Client: How does a binder grip a site where greasy valine, proline and phenylalanine side chains lie among polar groups that need hydrogen bonds once water is displaced? My target is glutaredoxin from a Deltaproteobacteria bacterium.

Target sequence: MARVTMYTTTVCPFCMQAKRLLRERGISYEEINVETDASLRDEMISRAAGRRTVPQIFIDDAHVGGYVELRALADRGGLAHLP

Starting minibinder, 94 residues: DEVEELFDEIIKEMEDGSEDFKELLESLLEQVRQILKKGLTPEQVKESFENFWEEIKEQGLSDEELRAFKRALERFFRLIMSIVRRRERRRRRR

The predicted pose of the binder on its target:
Amino acid sequence: MARVTMYTTTVCPFCMQAKRLLRERGISYEEINVETDASLRDEMISRAAGRRTVPQIFIDDAHVGGYVELRALADRGGLAHLP
Amino acid sequence: DEVEELFDEIIKEMEDGSEDFKELLESLLEQVRQILKKGLTPEQVKESFENFWEEIKEQGLSDEELRAFKRALERFFRLIMSIVRRRERRRRRR
């Protein structure tokens, strides 16, 4: 079963929008707040091919991107199979 | 309060903006409300605003809309930093 992972910070408008998008579709996700440990931001940057902004969203190990990319994926039906 | 007054000013100045632009302004207001609610430090506020601006540049706004949004963001940043710093001074006067 595919897992969605989202890297966030405590106050992040596009993180809130991404969470809303997933919740409206009934899709569960794991949230990783990079403010809790500096190594988490480094982890995010490494997995996101150098992107430093939040949110960064993954489906399993596949990098979706930020909110724009998640929205585009959703608009073309790419989230329909997620639990 | 000061946040609501500034938002009302900016919305009036930007009434001709696109729906996407107005939606982003609403997001900015919510960001500000959450900053105050959760008691972010000045450094956290700076990081939150910097991250938001970087994401805004990816939303496909016109150059004119980007300049207008940056001005709005700067006005809110100055206001929020003032409020956060006043709260820090009050805490330190014990």

Consultant: Every structure and binding effect here is predicted, not measured. The binder starts with two helices across the site. Its Q34, I35 and loop residue L40 surround target V11; Q31 and F52 meet target P13; and L24, F52, E55, I56 and Q59 gather around target F14. Binder S48 and N51 hydrogen-bond to the target backbone at V11 and V54, respectively, and E55 to target T53. Each design mutates the incumbent, the best binder so far, and is compared with it.

Client: What does D1S+Q31I+E55Q do?

Consultant: Predicted affinity falls sharply, and no reliable bound arrangement emerges. Isoleucine puts a branched hydrocarbon where Q31 met target P13, while glutamine removes the charge from the partner of target T53. D1 had no steady contact, making the other two likelier suspects, but neither is isolated.

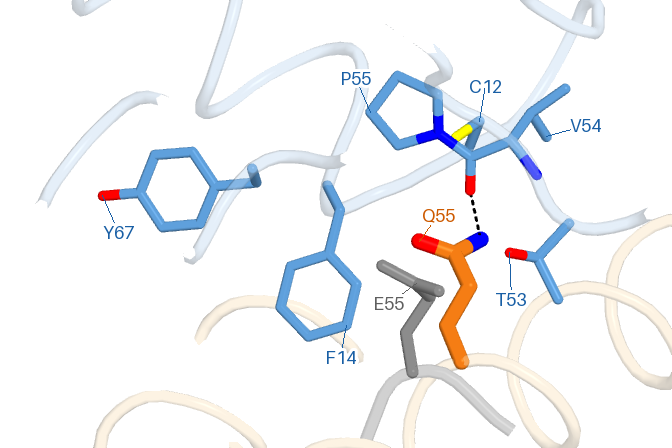
E55Q near target F14, T53 and V54, with the old side chain gray, the new one orange and target residues blue. Throughout, dashed lines are the polar contacts of just the one model drawn; some don't hold up in repeat predictions, and the text doesn't count them.

Client: And E30S+Q44N?

Consultant: This is expected to hurt badly. E30 only grazed target M16, as Q44 did target E35, yet shortening both leaves the binder's placement uncertain. Those faint contacts don't explain the loss.

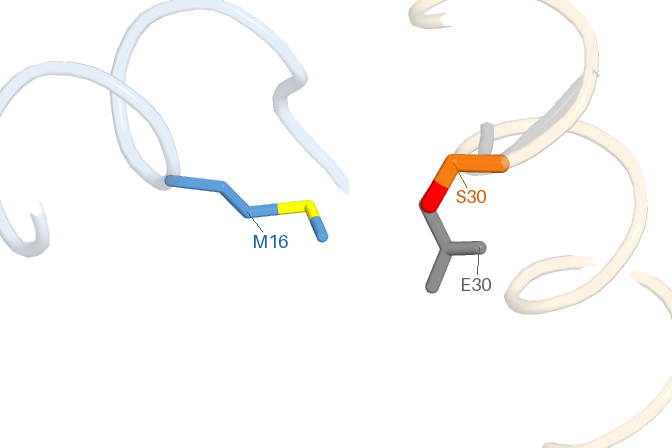
E30S beside target M16, with the variant laid onto the earlier design's pose.

Client: How about I35Y+I56Y+Q59W?

Consultant: It is predicted to weaken binding greatly. I35 rested against target V11, and I56 and Q59 against target F14. Three large aromatics may overcrowd those spots, though there is no trustworthy complex to confirm it.

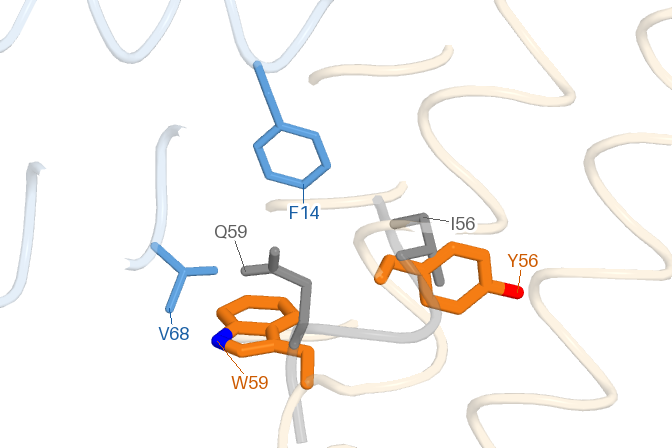
Q59W and I56Y near target F14 and V68, overlaid on the earlier design's pose.

Client: What happens with K38R+L40R+E54K?

Consultant: Predicted affinity falls steeply, with no dependable docking. A charged group replaces the leucine against target V11, the charge beside target T53 reverses, and position 38, which skimmed target T10 and V11, grows. Losing the leucine's nonpolar cover is one plausible cost.

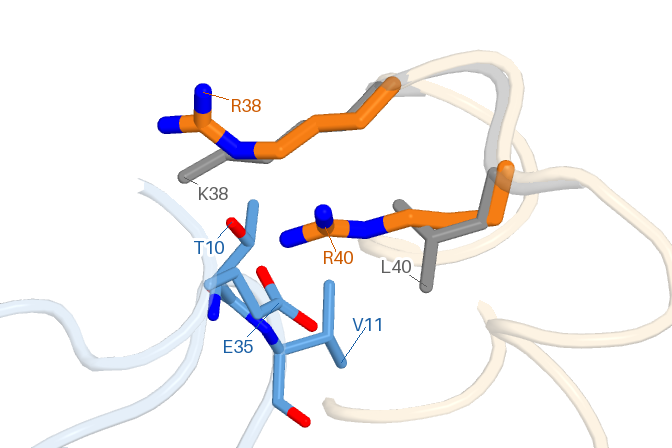
K38R and L40R near target T10, V11 and E35, overlaid on the earlier design's pose.

Client: What about Q59A+V84A?

Consultant: The pair is expected to hurt severely, and the binding mode becomes unclear. Alanine probably cannot reach target F14 as Q59 did. V84 had no lasting target contact but might support the binder's fold, so either could matter.

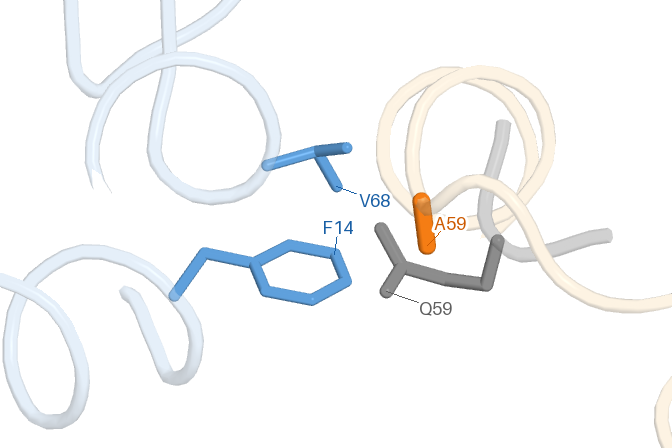
Q59A with target F14 and V68.

Client: How does Q31V+E47D+E58D fare?

Consultant: Predicted affinity falls a long way. Q31 lay against target P13, E47 near the like charge of target E35, and E58 at the fringe of target V68. No convincing complex remains. All three replacements are shorter and less favorable in helices, which may cost both reach and stability.

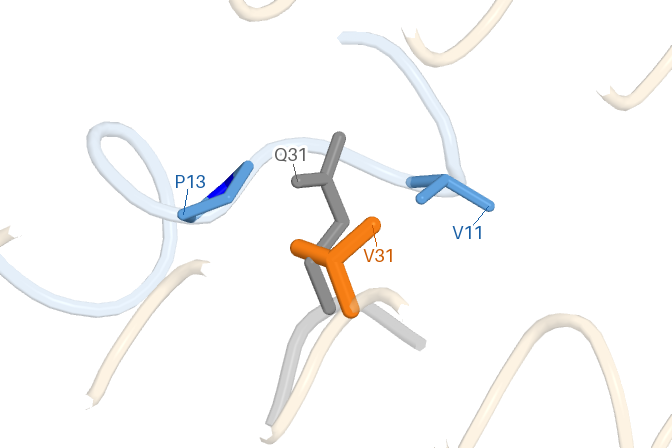
Q31V beside target V11 and P13.

Client: And K38H+I56V?

Consultant: Predicted affinity rises, making this the incumbent. Where lysine only brushed target T10 and V11, histidine settles against that threonine, perhaps because a compact ring fits the loop better than a flexible, charged chain. Valine keeps only a trace of isoleucine's contact with target F14. The contacts point toward H38, but the mutations share the credit and both carry forward.

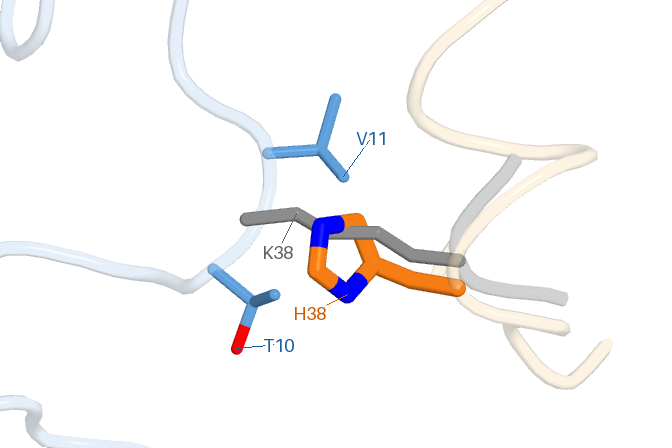
K38H beside target T10 and V11.

Client: What does S27L+Q59E do on that background?

Consultant: Predicted affinity is about unchanged, so neither is kept. Serine hardly reached target P13 and Q17, whereas leucine lies against both and target F14. E59 retains that phenylalanine contact and adds a salt bridge to target R71. H38 also gains target V11, and V56 target F14. The cost of stripping water from charged groups may offset these additions.

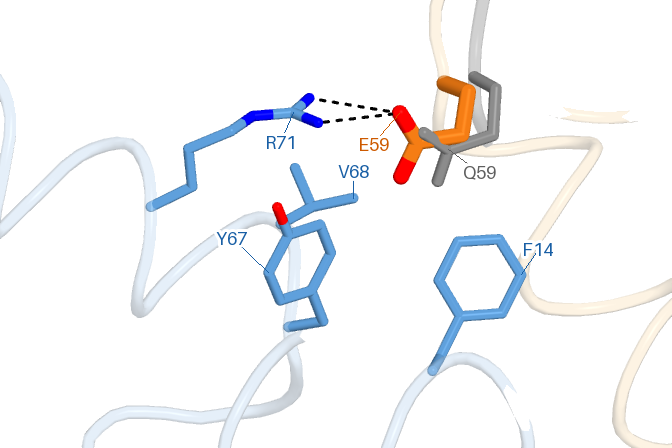
Q59E with target F14, Y67, V68 and R71.

Client: How about Q31F+N51M+Q59M?

Consultant: This design is predicted to weaken binding drastically, and cannot be placed with confidence. N51 nestled against target T53 and V54, making a backbone hydrogen bond that methionine cannot readily replace. A bulky ring beside target V11 and P13, or the altered partner for target F14, could also contribute.

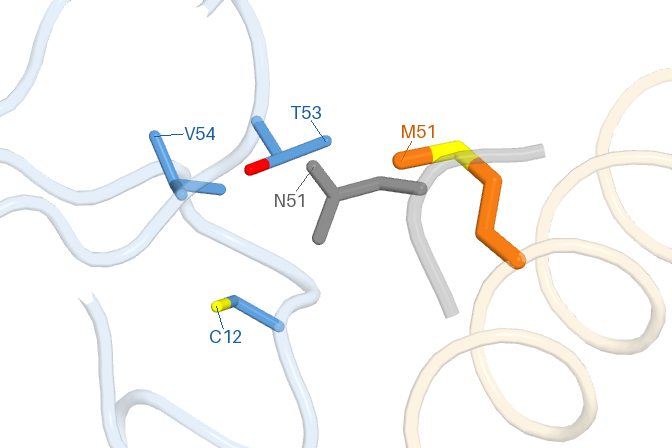
N51M near target C12, T53 and V54.

Client: What comes of L24I+Q34L+L40V?

Consultant: Predicted affinity falls heavily. I24 still meets target F14, but L34 and V40 only skim target V11, which their predecessors held closely. Binder S48 gains contact with that valine, and E23 gains a hydrogen bond to target Y67 and a salt bridge to target R71. These apparently cannot repay the looser fit at 34 and 40.

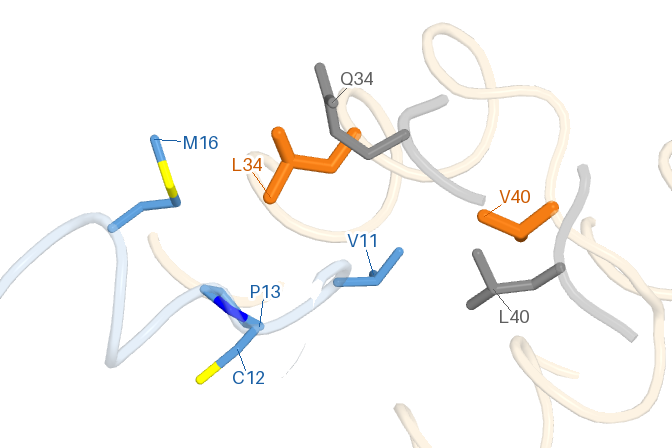
Q34L and L40V with target V11, C12, P13 and M16.

Client: And N51I+E58Y?

Consultant: It is expected to hurt greatly, leaving no well-defined interface. Isoleucine's side chain cannot make N51's hydrogen bond to target V54, while tyrosine adds bulk where E58 scarcely met target V68. That is another nonpolar replacement at 51 in a losing design, though again not alone.

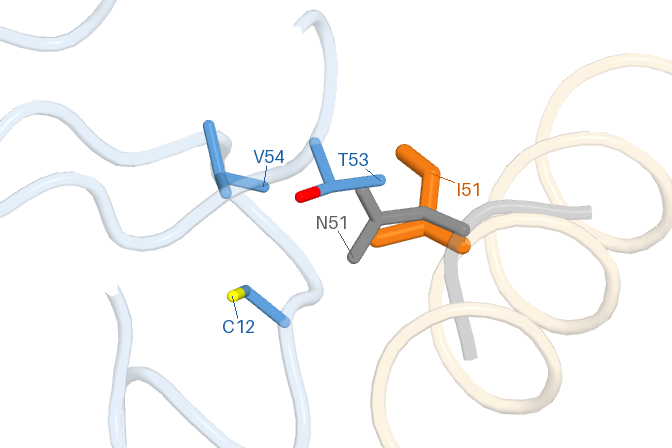
N51I near target C12, T53 and V54.

Client: What about Q34L+I35H?

Consultant: A large fall in predicted affinity follows. Both original residues leaned on target V11; their replacements have no reliable placement. Swapping the polar and nonpolar character of these neighbors may spoil the fit around the valine.

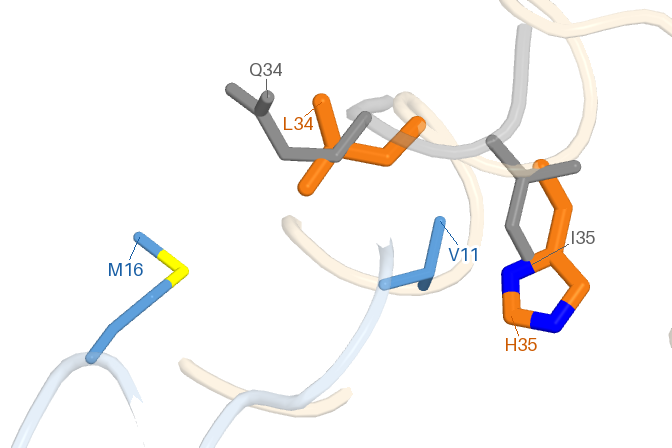
Q34L and I35H beside target V11 and M16.

Client: How does Q34E+L40F+S48T compare?

Consultant: It is predicted to weaken binding severely, with the complex left in doubt. Q34 and L40 flanked target V11, and S48 hydrogen-bonded to its backbone. Threonine keeps a hydroxyl, but its extra methyl, a larger ring and a new charge may be more than this corner accommodates.

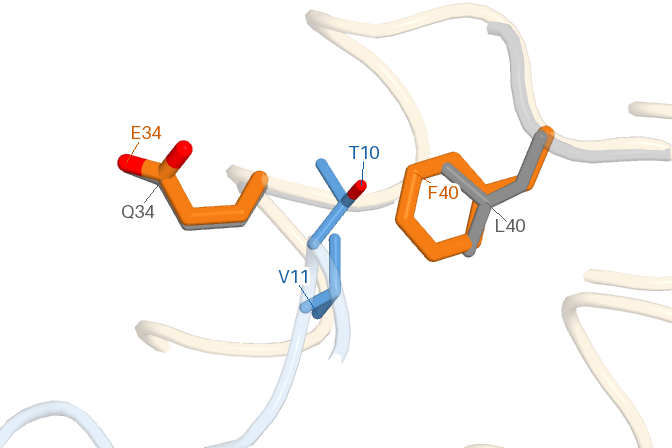
L40F and Q34E near target T10 and V11, overlaid on the earlier design's pose.

Client: What happens with D20K+S27L+G39R?

Consultant: This is predicted to strengthen binding, and all three join the incumbent. L27 presses against target F14 and Q17, replacing serine's glancing contacts; Q34 gains target M16, and H38 target V11. Leucine plausibly buries more surface, but it brought no net gain alongside Q59E. K20 and R39 make no steady target contact, yet might contribute indirectly.

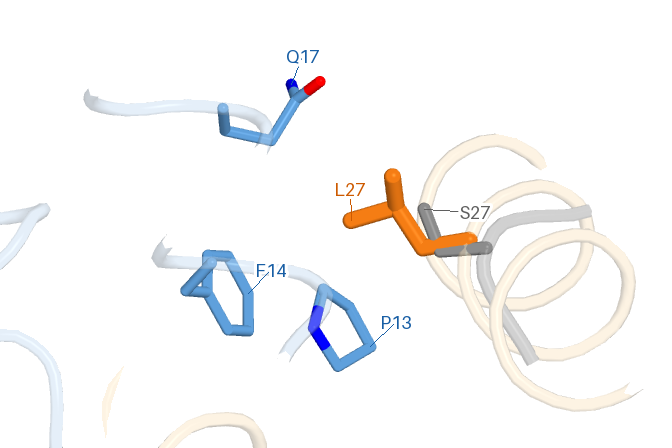
S27L with target P13, F14 and Q17.

Client: And E58K+Q59E?

Consultant: Predicted affinity holds roughly level, and the incumbent stays. Position 58 goes from grazing target V68 to firm contact, with a salt bridge to target E69. Position 59 trades target F14 for target V68 and bridges to target R71, while V56 regains the phenylalanine. However, Q34 loses target M16, I35 loses target V11, and E55 loses its hydrogen bond to target T53. Like charges also approach: K20 and target R71, E55 and target E69. Gains and losses seem to cancel.

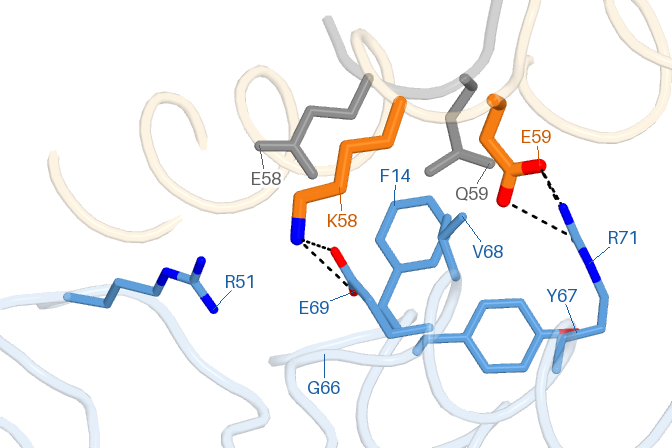
Q59E and E58K with target F14, V68, E69 and R71.

Client: What does L27F+E30K+E55M do?

Consultant: Predicted affinity falls far, and no credible arrangement remains. Methionine gives up the carboxylate that bonded to target T53, phenylalanine may crowd leucine's place against target F14 and Q17, and the charge reverses near target M16. Their shares cannot be separated.

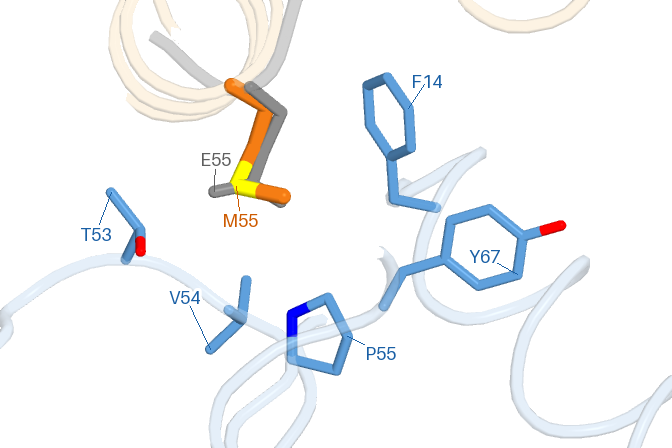
E55M near target F14, T53 and V54.

Client: How about E47R+N51D+E55W?

Consultant: This is expected to hurt badly, with no secure docking. Although E47 sat near target E35, it also formed a salt bridge with target R41, which arginine would repel. Aspartate lacks N51's hydrogen-bond donor, potentially important for the target V54 backbone, and tryptophan is unlikely to reproduce E55's bond to target T53.

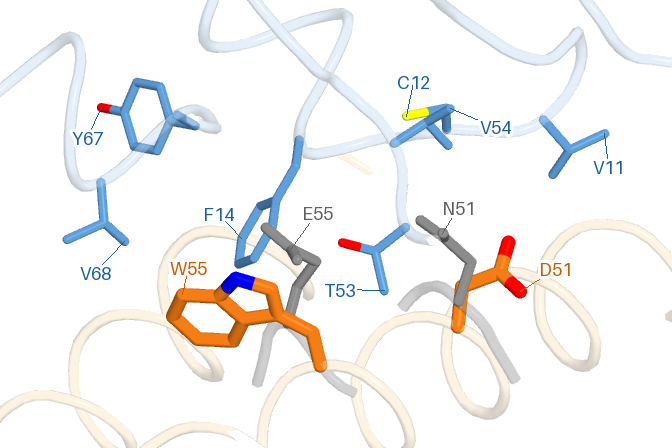
E55W and N51D with target F14, T53 and V54.

Client: Which design stands best overall?

Consultant: The one carrying D20K+S27L+K38H+G39R+I56V. Its predicted affinity is above the start's, and its interface is confidently modelled.

Its sequence: DEVEELFDEIIKEMEDGSEKFKELLELLLEQVRQILKHRLTPEQVKESFENFWEEVKEQGLSDEELRAFKRALERFFRLIMSIVRRRERRRRRR

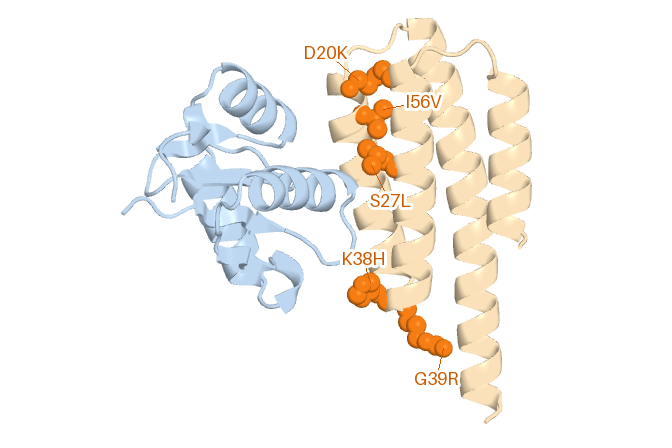
The whole final complex, with the target pale blue, the binder pale orange and side chains that differ from the start as orange spheres.

Client: What does this target want from a binder?

Consultant: The predictions favor a close fit around two nonpolar patches. For target T10 and V11, that means aliphatic I35 and L40, with Q34 and a compact H38 alongside. For target P13 and F14, it means leucines at 24 and 27, aromatic F52, and the long polar chains of Q31, E55 and Q59. Valine is accommodated at 56, and glutamate at 59 appears tolerable.

They also favor keeping the hydrogen-bonding side chains: small S48 and the N51 amide for the target backbone, and the E55 carboxylate for target T53. Because the mutations come in groups, these preferences remain inferences. The predictions argue against crowding either patch with more large aromatics, loosening the enclosure of target V11, or making those hydrogen-bonding positions nonpolar, and they show no net reward for peripheral salt bridges gained at the expense of central contacts.